Sequence changes in a minibinder against an HAD hydrolase-like protein

The target is an HAD hydrolase-like protein from Alphaproteobacteria.

Target sequence: MVSALTELDRLAHRLSPDLVKNDRLVLCDLDGCLISEGRAYADSAAFLDSCGERLWLISNNSTHCASALSADLADLGLIIPASNILLAGEQTLLHLARLYPQARLALFASEAMEAEARRLGFVLTQSGPDLVLLCRDTQLTLGRLNSAAALVQSGAALWVANTDTAHPGHGGQPIAETGALLAALCAMLSDLRFESIGKPHPHLARLALTPTGVSARDAVFIGDNPATDGATARAIGTRFIQLQRNGAPA

Starting binder sequence: MRRYREKRREQAIQLQRYKLRGNGDSEELKKLLKEVGLSVDEYKSMSNLELYEYLVDRGFLSF

The predicted pose of the binder on its target:
Amino acid sequence: MVSALTELDRLAHRLSPDLVKNDRLVLCDLDGCLISEGRAYADSAAFLDSCGERLWLISNNSTHCASALSADLADLGLIIPASNILLAGEQTLLHLARLYPQARLALFASEAMEAEARRLGFVLTQSGPDLVLLCRDTQLTLGRLNSAAALVQSGAALWVANTDTAHPGHGGQPIAETGALLAALCAMLSDLRFESIGKPHPHLARLALTPTGVSARDAVFIGDNPATDGATARAIGTRFIQLQRNGAPA
Amino acid sequence: MRRYREKRREQAIQLQRYKLRGNGDSEELKKLLKEVGLSVDEYKSMSNLELYEYLVDRGFLSF
């Protein structure tokens, strides 16, 4: 069962500057809040503009890097610098690069994430890796799934960028997420253990709070999903606004 | 008075590498565990992420 709202939480149906006028930092989900299916909601640009540098995007996306997403959002009229965009996939790579410089990594992810891993100094290999990182693997095949399972069984440490199983596509069709791939590994292996820093883990939110020096009590988390966004807010100690959108953007 | 923050950080990174690779019984490992305030049993029960979070909380690593 996903988390319910607490007495400190608030429900909103649209974005307005008044929701966050007293907050020094605004942590905001992307999908279901500012955009849906590649389109911005009518209030998104004005809200972003009113928040300015206070707003940070916190997303479980493990397909793209922040720089590419910032450019895509600008095409939609949503101006936010890549440095304020924290994505579970990219931040997991950065985290591992800090902890395990030049680690031997078996990466199951998009080509964009592979390129980023190489820029960070990882040795990308499926021969005796130290680490397996599972992201939303847009290159998935049964062969890649077999390889991931064999490497984990042989002792490579498993990291999973995000545990979301699906997101809705056009017409509500399920689109596979990293968690579906993880479930396949769980079906193949007994007692699978893994590490993850995506929501609801507080790591991504903490990445915004730490460099700004803002106390969690002076920040707000806005999202449409209590189980991920609300749970993240609770874990890091911010207040939470659940945003319930009325349909898809125009 | 001198700060050896870089040496402490290097020791913490080495402990994380031991945890990652399972090199778990050397005298060096035992000395590192004592320096960070962990028993062998506590260390063995931790995940890689739990060890990282412990080291950050105790000031051996910065977030």

All structures and binding effects described here are computed, not measured.

1. The first change evaluated is p.Tyr52Gln, and the resulting binder is predicted to be far looser than the starting one. In binder helix 4, Tyr52 rests against target His95 and Leu99, whereas the glutamine variant cannot be placed reliably. A flexible polar side chain probably cannot replace the ring on this patch.

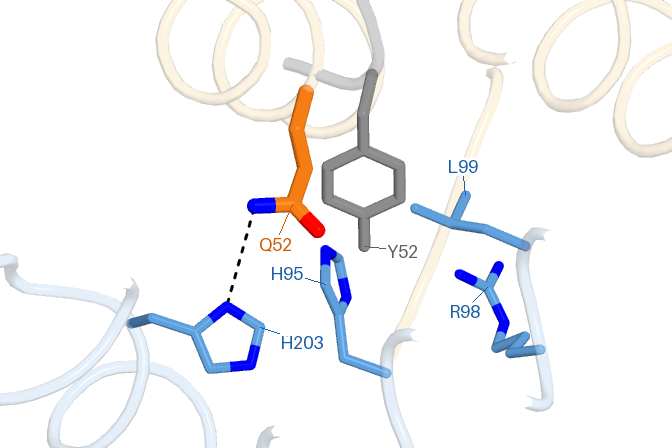
The p.Tyr52Gln change (old side chain gray, new orange) with target His95, Arg98, Leu99 and His203 (blue). These views use one predicted model apiece and draw its polar contacts as dashes; the discussion ignores those that don't recur across predictions.

2. The p.Ile13Leu/p.Tyr52Phe variant shows better predicted binding and becomes the parent sequence. In binder helix 1, Leu13 packs against target Leu99, which isoleucine only grazes. Binder Phe52 keeps the ring's contacts and adds target His203. Closer nonpolar packing may explain the gain, although neither change is tested alone.

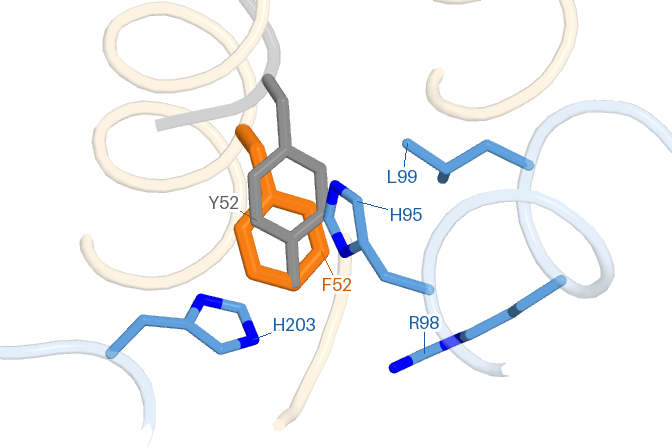
The p.Tyr52Phe change with target His95, Arg98, Leu99 and His203.

3. The p.Gln16Met/p.Asn48His mutant looks like an improvement in the model and is carried forward. Binder Met16 retains target Leu99 and adds packing and a backbone hydrogen bond with target Tyr100, a surface suited to a nonpolar side chain. Binder His48 keeps the backbone hydrogen bond to target Glu195 but loses contact with target Trp159. The two contributions cannot be separated.

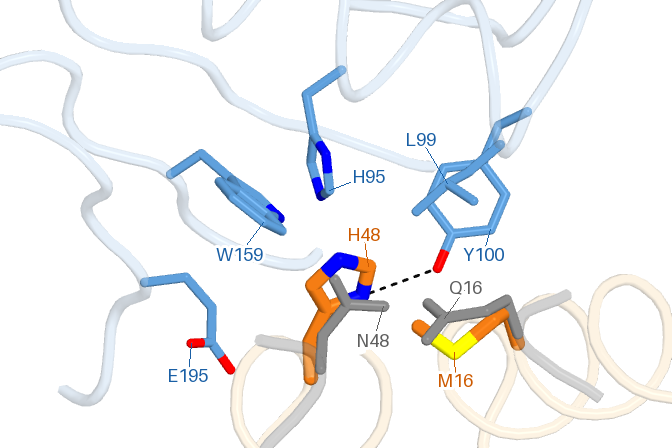
The p.Gln16Met/p.Asn48His changes with target Leu99, Tyr100, Trp159 and Glu195.

4. For p.Arg9Tyr/p.His48Phe, the computed verdict is strongly unfavorable, and no reliable complex emerges. In the parent sequence, Arg9 has no steady partner, while His48 engages target Glu195. Placing a wholly nonpolar ring beside that acid is therefore the likelier cause.

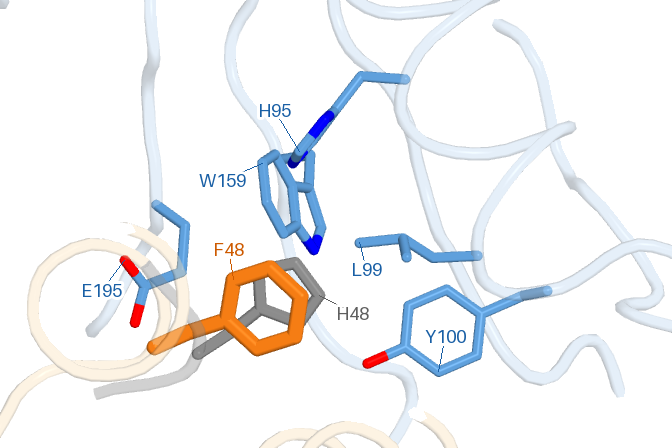
The p.His48Phe change with target Tyr100, Trp159 and Glu195.

5. This step evaluates p.Ser47Gln, and the binder is predicted to be about as tight as the parent sequence, which is retained. The loop serine hardly reaches target Glu195, whereas glutamine packs against it and hydrogen bonds to both it and the target Phe194 backbone. These extra contacts bring no evident benefit.

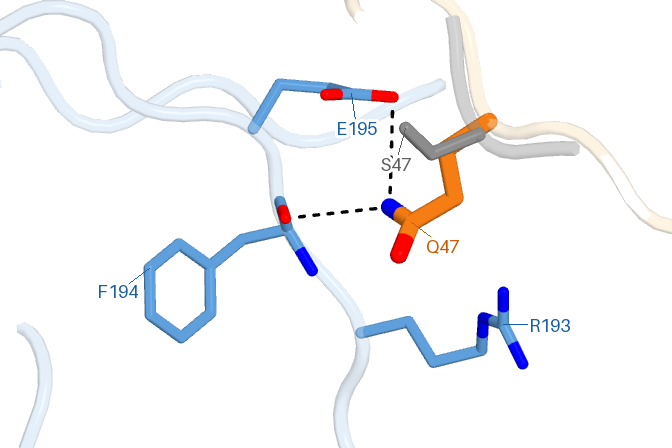
The p.Ser47Gln change with target Arg193, Phe194 and Glu195.

6. The p.His48Phe/p.Glu53Gln/p.Phe63Tyr variant shows much poorer predicted binding. In the parent sequence, Glu53 forms a salt bridge with target Arg206, and Phe63 lies against target His203, Arg206 and Leu207. The variant has no dependable pose to compare, but it shares p.His48Phe with step 4, which casts suspicion on that change.

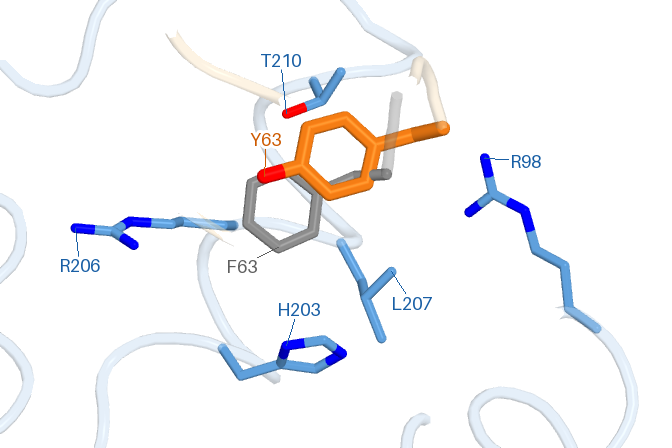
The p.Phe63Tyr change, superposed on the parent pose, with target His203, Arg206, Leu207 and Thr210.

7. The p.His48Ile/p.Glu53Asp/p.Phe63Tyr mutant looks like a large setback in the prediction. Binder Ile48 keeps target Glu195 and adds Trp159, and binder Tyr63 adds target Thr210. The shorter binder Asp53 loses the salt bridge and only brushes target His201. Reduced reach at position 53 or lost polarity at position 48 could be responsible.

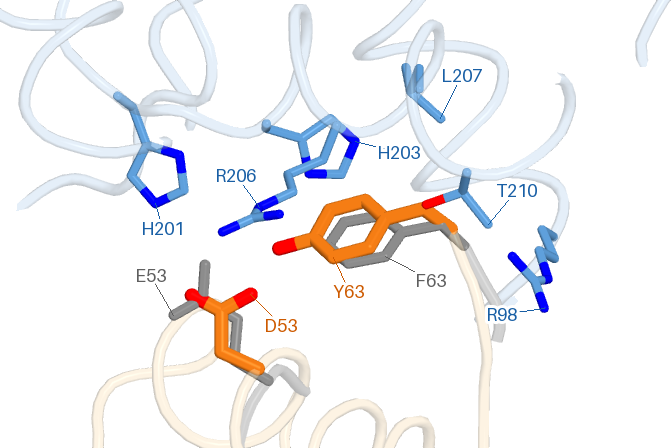
The p.Glu53Asp/p.Phe63Tyr changes with target His201, His203, Arg206 and Thr210.

8. For p.Phe63Tyr alone, the predicted verdict is favorable, and the change joins the parent sequence. The binder's terminal ring stays against target His203, Arg206 and Leu207, extends to Thr210 and gains a hydrogen bond to Arg206. Tyrosine seems to suit this partly polar surface, so the losses in steps 6 and 7 probably stem from the accompanying changes.

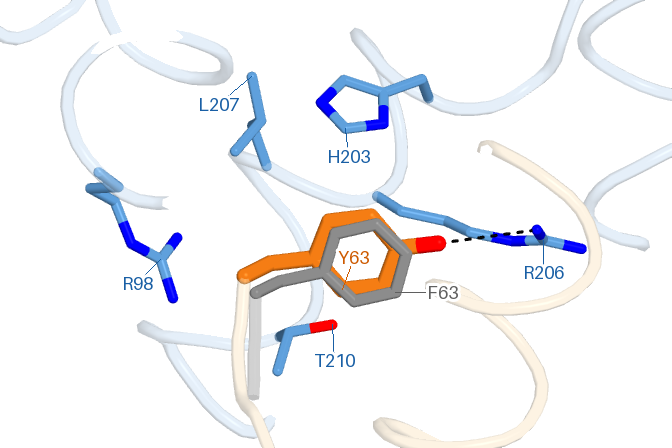
The p.Phe63Tyr change with target His203, Arg206, Leu207 and Thr210.

9. With p.Met16Glu/p.Leu49Val, the binder is expected to be about as tight as the parent sequence, and neither change is adopted here. Binder Glu16 keeps target Leu99 but loses Tyr100. Binder Val49, like leucine, contacts target Trp159, Glu195, Ile197 and His201, and it adds a backbone hydrogen bond to Glu195. Gains and losses may cancel.

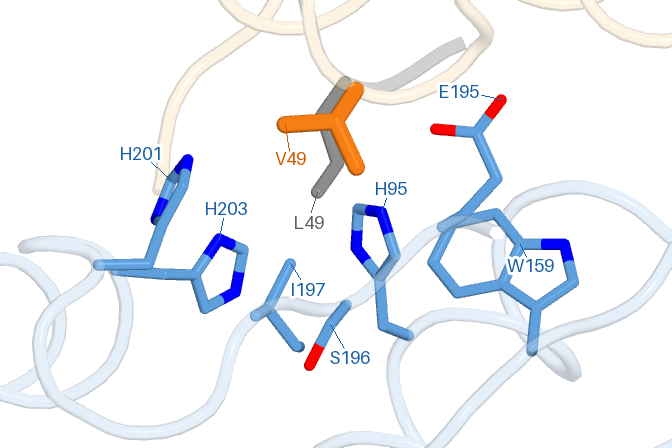
The p.Leu49Val change with target Trp159, Glu195, Ile197 and His201.

10. The p.Arg17Tyr variant shows poorer modelled binding. In binder helix 1, Arg17 lightly touches target Leu99 and Tyr100, and tyrosine skims only the latter. Binder Met16 also loses its backbone hydrogen bond to target Tyr100, but these small differences do not clearly explain the result.

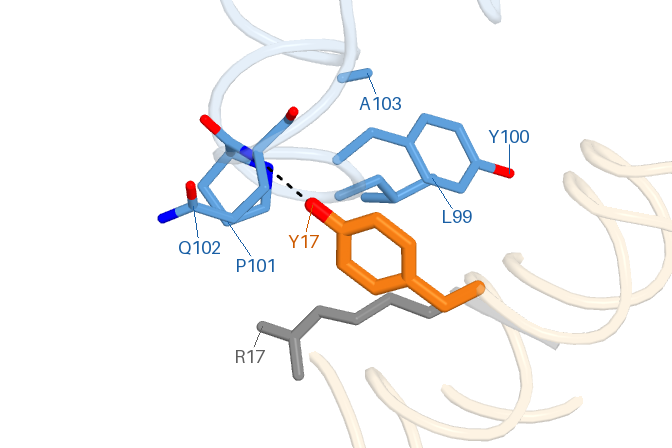
The p.Arg17Tyr change with target Leu99, Tyr100 and Pro101.

11. The p.Leu20Pro/p.Phe52Tyr mutant looks like a setback in the model. Binder Leu20 packs against target Tyr100 and Leu131, whereas proline makes no lasting contact and may distort helix 1. Binder Tyr52 keeps target His95 and His203, but both it and binder Leu13 lose target Leu99, suggesting a general erosion of nonpolar packing.

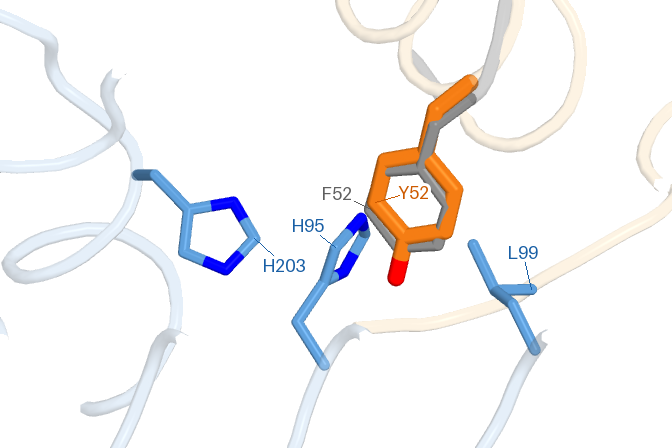
The p.Phe52Tyr change with target His95, Leu99 and His203.

12. For p.Ser47His/p.His48Arg/p.Phe52Leu, the computed verdict is strongly unfavorable, with no trustworthy placement of the binder. The changes put larger residues beside target Glu195, where binder His48 forms hydrogen bonds, and remove the ring facing target His95, Leu99 and His203. As in step 1, losing that ring may matter, although its effect is not isolated here.

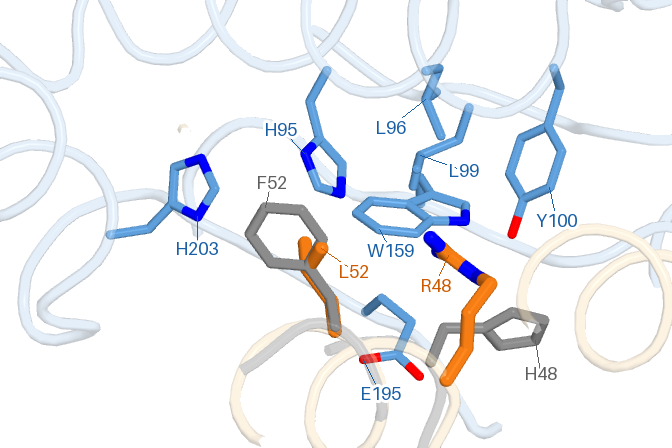
The p.His48Arg/p.Phe52Leu changes, superposed on the parent pose, with target His95, Leu99, Trp159 and Glu195.

13. This step evaluates p.Arg17Glu/p.Phe52Tyr/p.Ser62Ala, and the binder is predicted to be looser than the parent sequence. Binder Glu17 only grazes target Tyr100, and binder Ala62 lacks serine's backbone hydrogen bond to target Arg98. Binder Tyr52 keeps the ring's partners, but binder Leu49 and Tyr63 lose target His201 and Thr210, respectively. The cost may be spread over several sites.

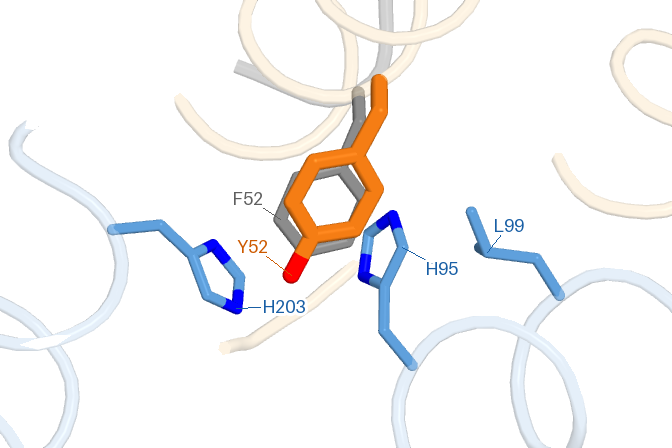
The p.Phe52Tyr change with target His95, Leu99 and His203.

14. The p.Arg9Glu/p.Glu10Ser/p.Leu49Val variant shows better predicted binding and becomes the parent sequence. Binder Arg9 puts a positive charge near target Arg98, and glutamate turns this repulsion into a salt bridge. Binder position 10 has no steady contact either way, while Val49 trades target Ile197 for a backbone hydrogen bond to target Glu195. Binder Arg17 gains hydrogen bonds to the target Arg98 and Leu99 backbone, although binder Met16 loses its hydrogen bond and Glu53 its salt bridge. Charge reversal is a plausible but unproven source of the gain.

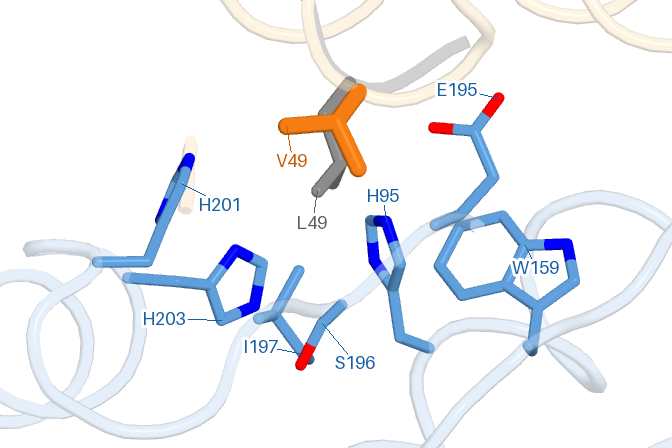
The p.Leu49Val change with target Trp159, Glu195, Ile197 and His201.

15. The p.Tyr4Glu/p.Lys7Arg/p.Ser39Thr mutant looks comparable to the parent sequence in the prediction and is not kept. These binder positions, two in helix 1 and one in a loop, have no steady target partner before or after.

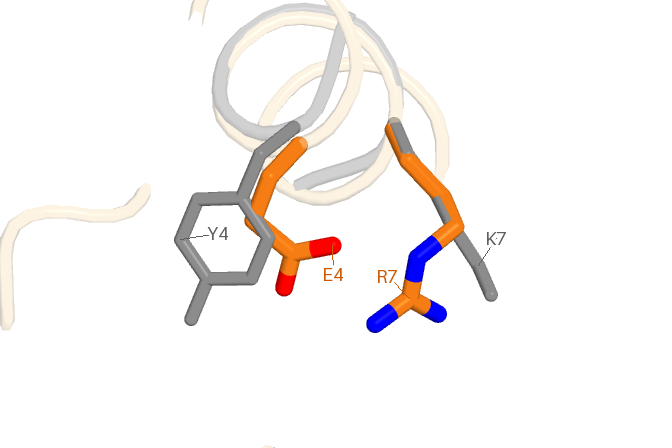
The p.Tyr4Glu/p.Lys7Arg changes, with no target residue near enough to draw.

16. For p.Gly24Ser, the modelled verdict is neutral, and the parent sequence stands. Neither glycine nor serine in this binder loop engages the target persistently.

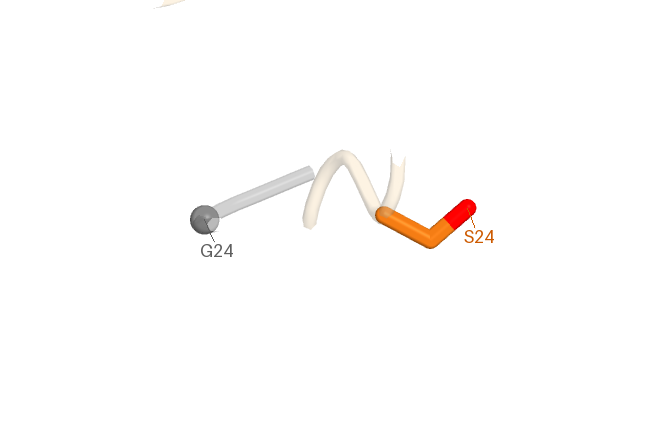
The p.Gly24Ser change, with the parent superposed on the new pose and no target residue nearby.

17. With p.Gly24Ser/p.Lys30Leu, the binder is predicted to be about as tight as the parent sequence, which again stands. Like position 24, position 30 in binder helix 2 makes no stable target contact, so the added nonpolar side chain apparently finds no partner there.

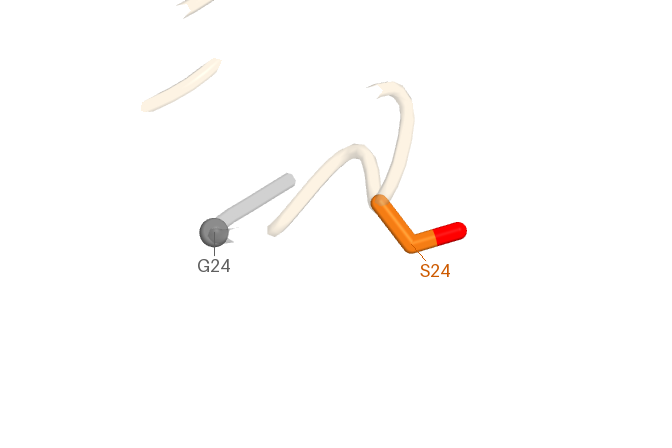
The p.Gly24Ser change, with the parent overlaid on the new pose and no target residue in range.

18. The p.Glu9Lys/p.Leu13Val variant shows poorer computed binding. Binder Lys9 gives up the salt bridge to target Arg98, and the shorter Val13 scarcely reaches target Leu99. Binder Phe52 and Tyr63 also lose target Leu99 and Leu207, respectively. Both charge and reach may contribute, consistent with steps 2 and 14.

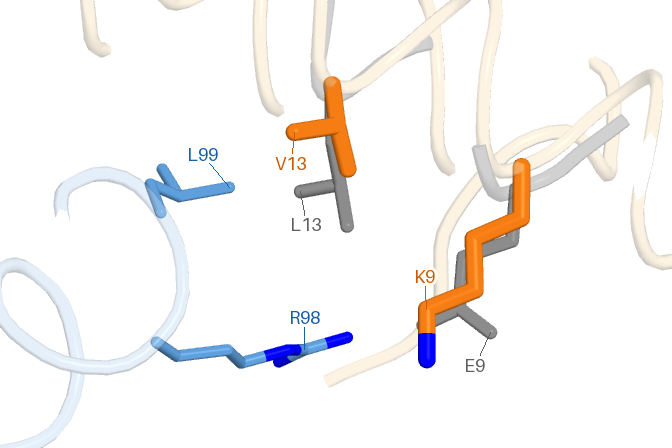
The p.Glu9Lys/p.Leu13Val changes with target Arg98 and Leu99.

The best design is that of step 14, which is predicted to bind far better than the starting binder. It carries p.Arg9Glu/p.Glu10Ser/p.Ile13Leu/p.Gln16Met/p.Asn48His/p.Leu49Val/p.Tyr52Phe/p.Phe63Tyr.

Final binder sequence: MRRYREKRESQALQLMRYKLRGNGDSEELKKLLKEVGLSVDEYKSMSHVELFEYLVDRGFLSY

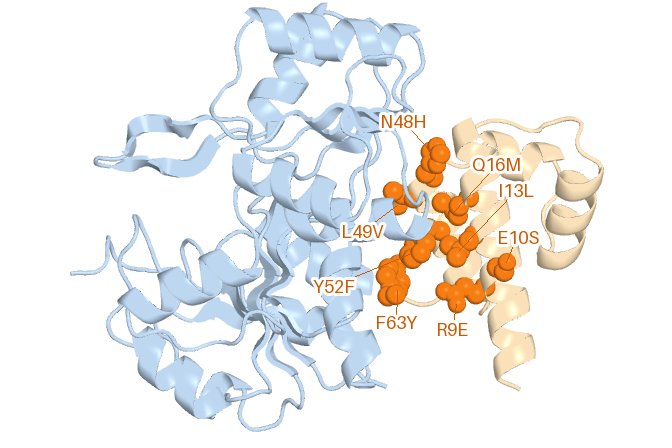
The final complex, with the target pale blue, the binder pale orange and side chains that differ from the start as orange spheres.

The predictions favor a binder that covers target Leu99 and Tyr100 with nonpolar side chains of sufficient reach, here Leu13, Met16 and Leu20, and sets an aromatic ring, here Phe52, against target His95, Leu99 and His203. Around this core, binder Glu9 and Arg21 pair with target Arg98 and Asp130, respectively, and binder Arg17 hydrogen bonds to the target backbone. Near target Trp159, Glu195 and His201, the favored binder has histidine at 48, valine or leucine at 49 and glutamate at 53. Binder Tyr63, which packs and hydrogen bonds at target Arg206, is the only gain shown by a single change.

The predictions disfavor losing the ring at binder position 52 or placing tyrosine at 17. On the less direct evidence of combined changes, they also disfavor phenylalanine, isoleucine or arginine at 48, aspartate at 53, proline at 20, valine at 13 and a positive charge at 9. The changes tried away from the interface offer no predicted advantage.